Researcher: The target is an ArsR family transcriptional regulator from Gammaproteobacteria.

Target sequence: MIEVQMNKDTATKVFESLSSGIRLDVWRLLVKAGLEGMVAGQLASELDIAPNTLSFHLKAMLHAGLISVEQEGRFLRYRGNIPLMLELIGYLTEECCSGHPEQCLDMRGTANCAPEVLPPLTSCNKEGCSS

Starting minibinder: SKEELLAGAKAAYEALENGDFPDEEGEDEEDAAEAYYFLFQQYRDMAYYYVDENGEDDDEVDAFFAQFQ

All structures and binding effects discussed here are predicted, and none is measured.

The first round makes A35->G + D45->E in the binder. What happens?

Modeller: A35 rests against target K59, while D45 hydrogen-bonds to the backbone of target A40 and touches F75. The modelled interaction gets weaker, and no reliable pose emerges. Glycine may loosen the helix, or the longer glutamate may overshoot its backbone partner. The starting design remains the running best.

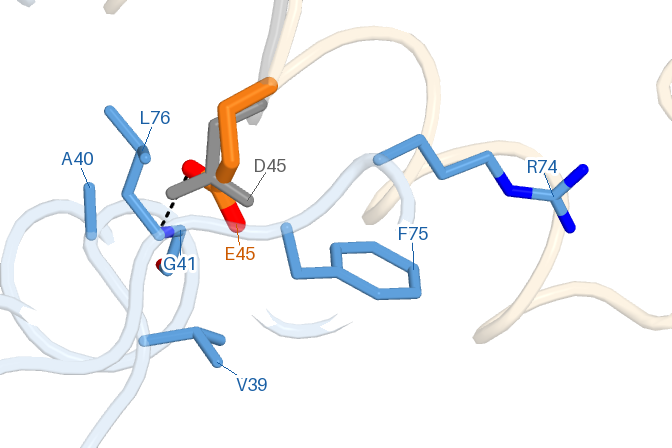
Binder D45->E near target A40, G41 and F75, with the old side chain gray, the new one orange and target residues blue. Each close-up shows one of several predicted models, with close polar atoms joined by dashes; the text goes by what most predictions agree on, which may be fewer bonds.

Researcher: What about D58->T?

Modeller: D58, in a loop, forms a salt bridge with target R74. Predicted binding is about the same, so the mutation is not kept. Threonine hydrogen-bonds to R74, which may make up for the lost charge pair.

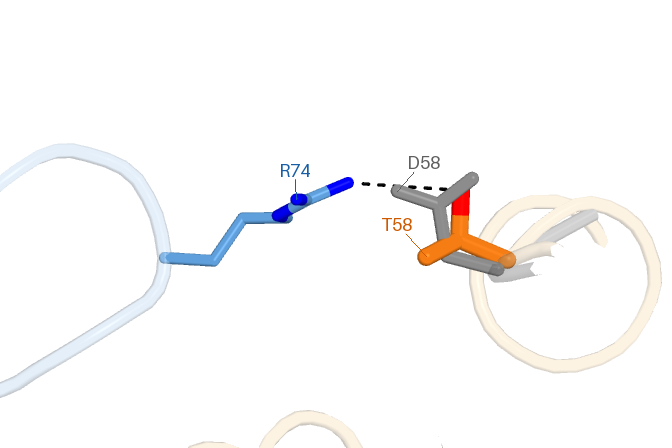
Binder D58->T beside target R74.

Researcher: And S1->G?

Modeller: S1, at the binder's N-terminus, has no steady contact with the target. The mutation is predicted to strengthen binding and joins the running best. Glycine makes no lasting contact either, so the contacts don't explain the gain.

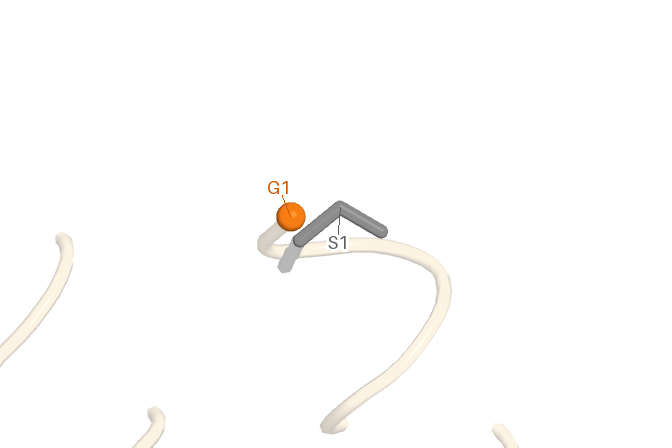
Binder S1->G, with no target residue close enough to draw.

Researcher: How does Q41->E + D59->E fare?

Modeller: Q41, in the binder's second helix, grazes target L76; D59, in the third, has no regular partner on the target. The pair scores about level with the running best and is dropped. E41 sits more fully against L76, apparently to little effect, and E59 stays uninvolved.

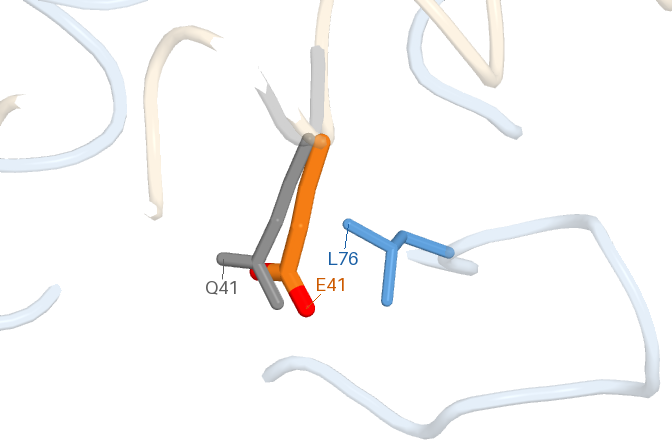
Binder Q41->E beside target L76.

Researcher: And Q41->E alone?

Modeller: Starting from the same light touch on target L76, the modelled interaction is essentially unchanged, and glutamine stays. Glutamate again leans on L76, suggesting that either of these similarly sized side chains serves in this setting.

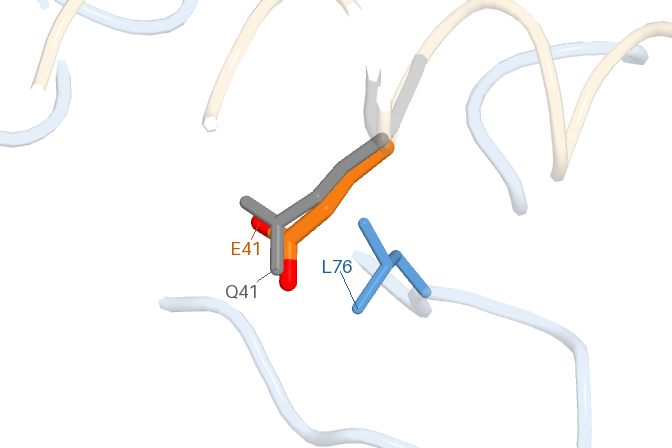
Target L76 and the binder mutation Q41->E.

Researcher: What does Y49->D do?

Modeller: Y49, in the second helix, lies against target V39, G41 and Q42. The variant is predicted to bind far more weakly and cannot be placed with confidence. A short, charged aspartate probably cannot cover the surface that the ring does.

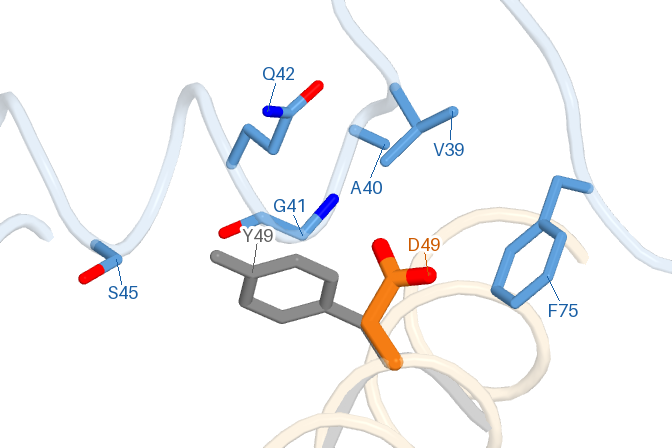
Binder Y49->D laid onto the earlier design's pose, near target V39, G41 and Q42.

Researcher: Next is Q41->W + Y43->L.

Modeller: Q41 brushes target L76, and Y43, on the same helix, rests on target P51. This pair is inferior by the score, with no dependable pose. Tryptophan may be too bulky, or leucine may miss the favorable stacking of an aromatic ring on proline; the round cannot separate them.

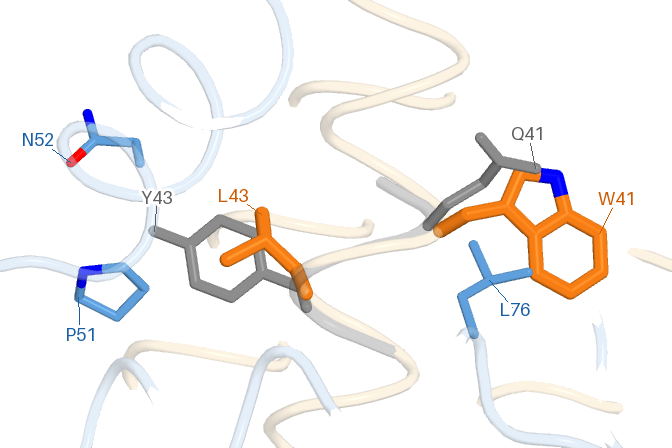
Binder Q41->W + Y43->L with target P51, N52 and L76.

Researcher: What if D58->T is made now, with G1 in place?

Modeller: D58 still pairs with the charge of target R74. Predicted binding again holds steady, and aspartate stays. This time threonine simply lies against the arginine, so the salt bridge looks dispensable.

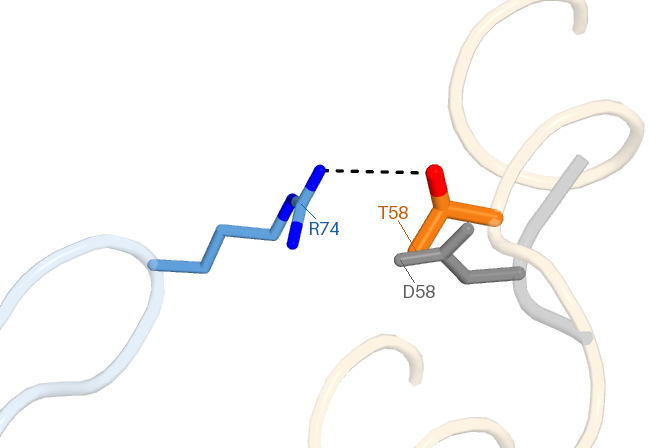
Target R74 and the binder mutation D58->T.

Researcher: How about F38->V + Y49->Q?

Modeller: F38, in the second helix, nestles against S55, L58, K59 and L62 on a target helix; Y49 covers target V39, G41 and Q42. The modelled interaction gets much weaker, leaving the pose uncertain. Removing both rings probably costs packing at two separate patches, though their shares are unknown.

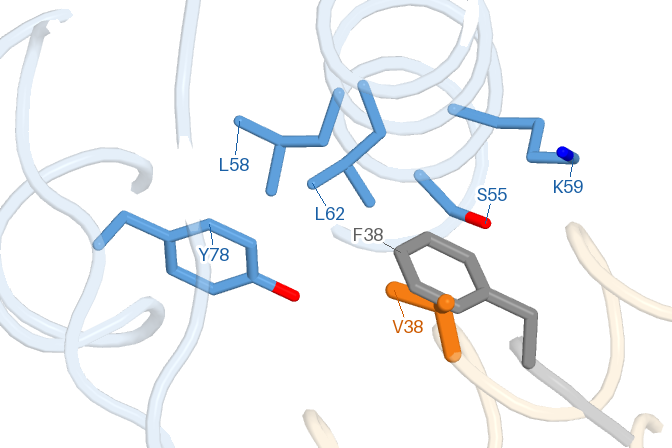
Binder F38->V among target S55, L58, K59, L62 and Y78.

Researcher: And F38->V + D52->P?

Modeller: F38 has those same partners, and binder D52, late in the second helix, just reaches target F75. The variant scores far below the running best and has no trustworthy pose. Valine may be too short for its patch, but proline can also disrupt a helix, so neither takes the blame alone.

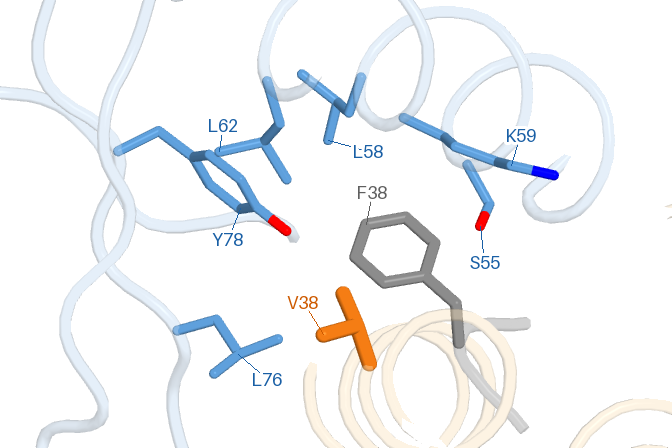
Binder F38->V facing target L58, K59, L62, L76 and Y78.

Researcher: What comes of D31->E + F38->M?

Modeller: D31, earlier in the second helix, makes no steady target contact, while F38 sits on target S55, L58, K59 and L62. The pair is predicted to bind more tightly, and both mutations enter the running best. E31 remains unengaged, and M38 only skims target L76 and Y78. However, binder Q41 now hydrogen-bonds to target Q71 and settles against L76, and binder Q42 gains a hydrogen bond to target S55. Flexible methionine may let its neighbors seat better, although neither mutation is tested alone.

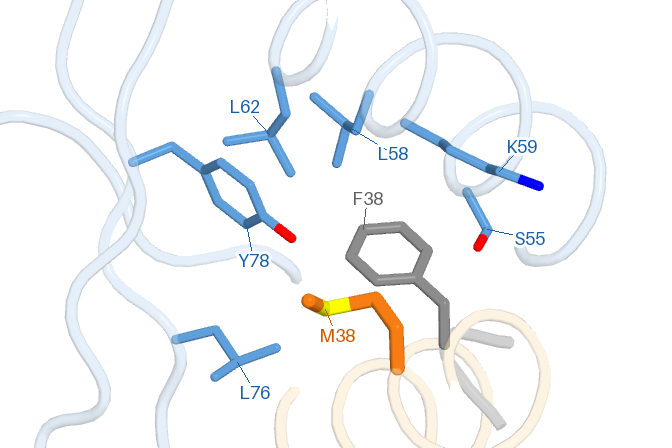
Binder F38->M with target S55, L58, K59, L62, L76 and Y78.

Researcher: What about Q42->F + Y48->K in the binder?

Modeller: Both sit in the second helix. Q42 hydrogen-bonds to target S55 and Y78, and Y48 lies against target R74 and F75. The pair is predicted to weaken binding greatly, and no clear pose results. Phenylalanine cannot make those hydrogen bonds, and lysine may be repelled by R74; either could matter.

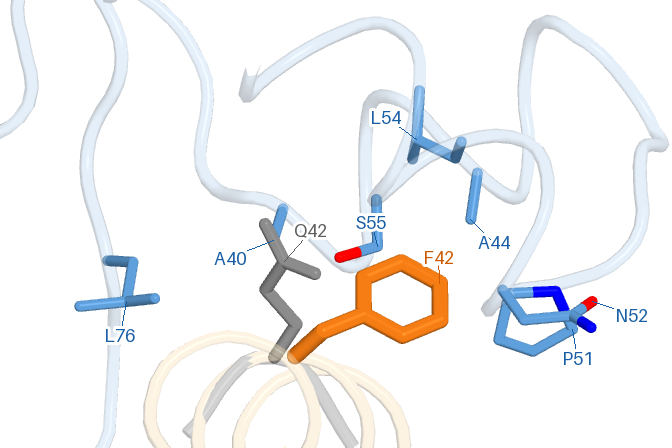
Binder Q42->F laid onto the earlier design's pose, near target A40, L54, S55 and L76.

Researcher: And Q41->E on the current running best?

Modeller: Here Q41 hydrogen-bonds to target Q71 and presses against L76. The variant is far inferior by the score. Glutamate only grazes those two residues. Although binder M38 gains contact with target K59, binder Q42 loses its hydrogen bond to target Y78, D45 its bond to the target's A40 backbone, and M46 its contact with target G41. Unlike glutamine, charged glutamate cannot donate a side-chain hydrogen bond. That may matter only once Q71 is engaged, which would fit the earlier neutral results.

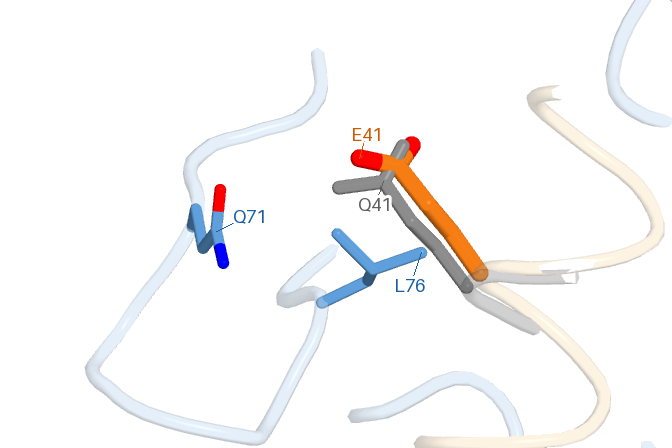
Binder Q41->E beside target Q71 and L76.

Researcher: How does L39->Q + Y48->N do?

Modeller: L39, in the second helix, contacts target N52, and Y48 contacts target R74 and F75. The variant scores about even with the running best and is not kept. Q39 lightly touches target N52 and S55, while N48 keeps both of tyrosine's partners and adds a hydrogen bond to R74. Binder L5, Q42 and R44 also pick up target P51, L76 and R74, respectively. These gains may offset the loss of hydrophobic bulk.

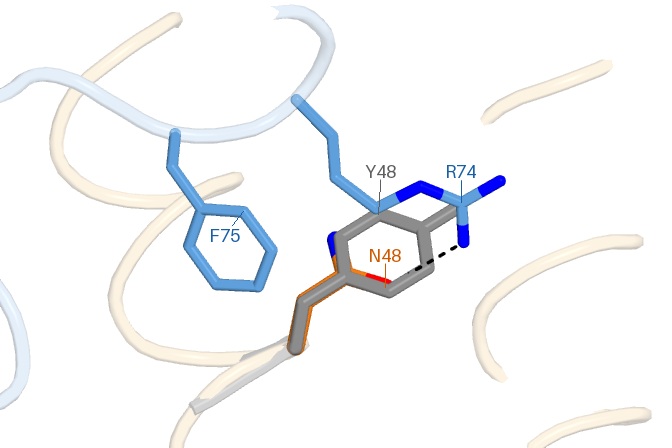
Binder Y48->N next to target R74 and F75.

Researcher: What happens with Y49->I?

Modeller: The tyrosine still spans target V39, G41 and Q42. The modelled interaction gets far weaker, with no convincing pose. Since both isoleucine and aspartate fall short, the patch probably favors a ring's reach and flat face, and hydrophobicity alone seems insufficient.

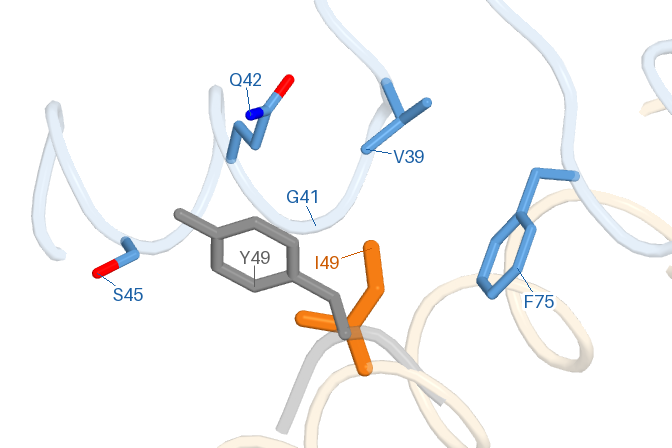
Binder Y49->I near target V39, G41 and Q42.

Researcher: And binder Q42->N?

Modeller: That glutamine lies against target S55 and hydrogen-bonds to it and to Y78. The variant is predicted to bind much more tightly and becomes the running best. Asparagine keeps both bonds and adds contact with target A40, while binder M38 now packs against target L58, K59 and L62. The same amide on a side chain one carbon shorter plausibly lets the helix sit closer.

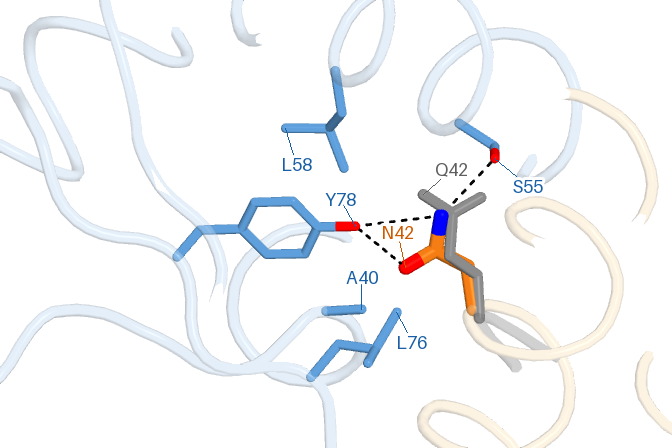
Binder Q42->N among target A40, S55, L58, L76 and Y78.

Researcher: Which design is best overall?

Modeller: The one carrying S1->G + D31->E + F38->M + Q42->N. It scores far above the start, and its interface is predicted with confidence.

Final sequence: GKEELLAGAKAAYEALENGDFPDEEGEDEEEAAEAYYMLFQNYRDMAYYYVDENGEDDDEVDAFFAQFQ

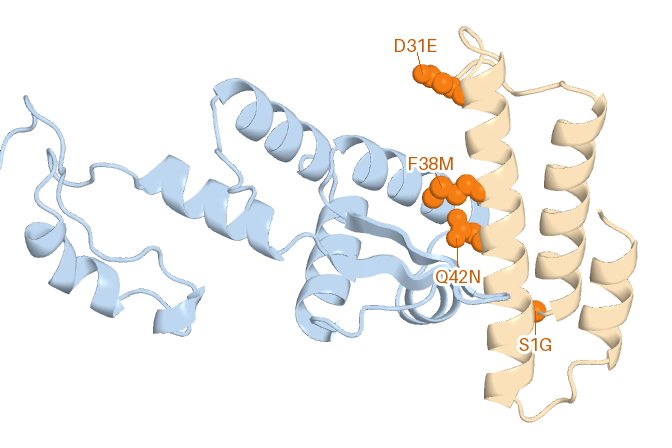
The whole final complex, with the target pale blue, the binder pale orange and side chains that differ from the start as orange spheres.

Researcher: So what does this target want from a binder?

Modeller: The predictions favor an interface carried by the binder's second helix, with a short amide at position 42 that hydrogen-bonds to target S55 and Y78. On one side, they favor a long, flexible hydrophobic residue at 38 against target L58, K59 and L62, though methionine's gain comes paired with E31. On the other, they favor tyrosine at 49 over target V39, G41 and Q42. Neutral glutamine is the safer choice at 41, beside target L76.

The best model also has D45 bonding to the backbone of target A40, G41 and L76, M46 lying over target A40, G41, A44 and P51, and Y43 on that same proline, although no round isolates these positions. Near target R74 there is more freedom: threonine is tolerated at 58, as is asparagine at 48 alongside Q39.

The predictions argue against aspartate or isoleucine at 49, and against glutamate at 41 once E31 and M38 are present. More tentatively, because the evidence comes from paired mutations, they disfavor valine at 38, large aromatics at 41 or 42, leucine at 43, glutamate at 45, lysine at 48, and glycine or proline within the binding helix.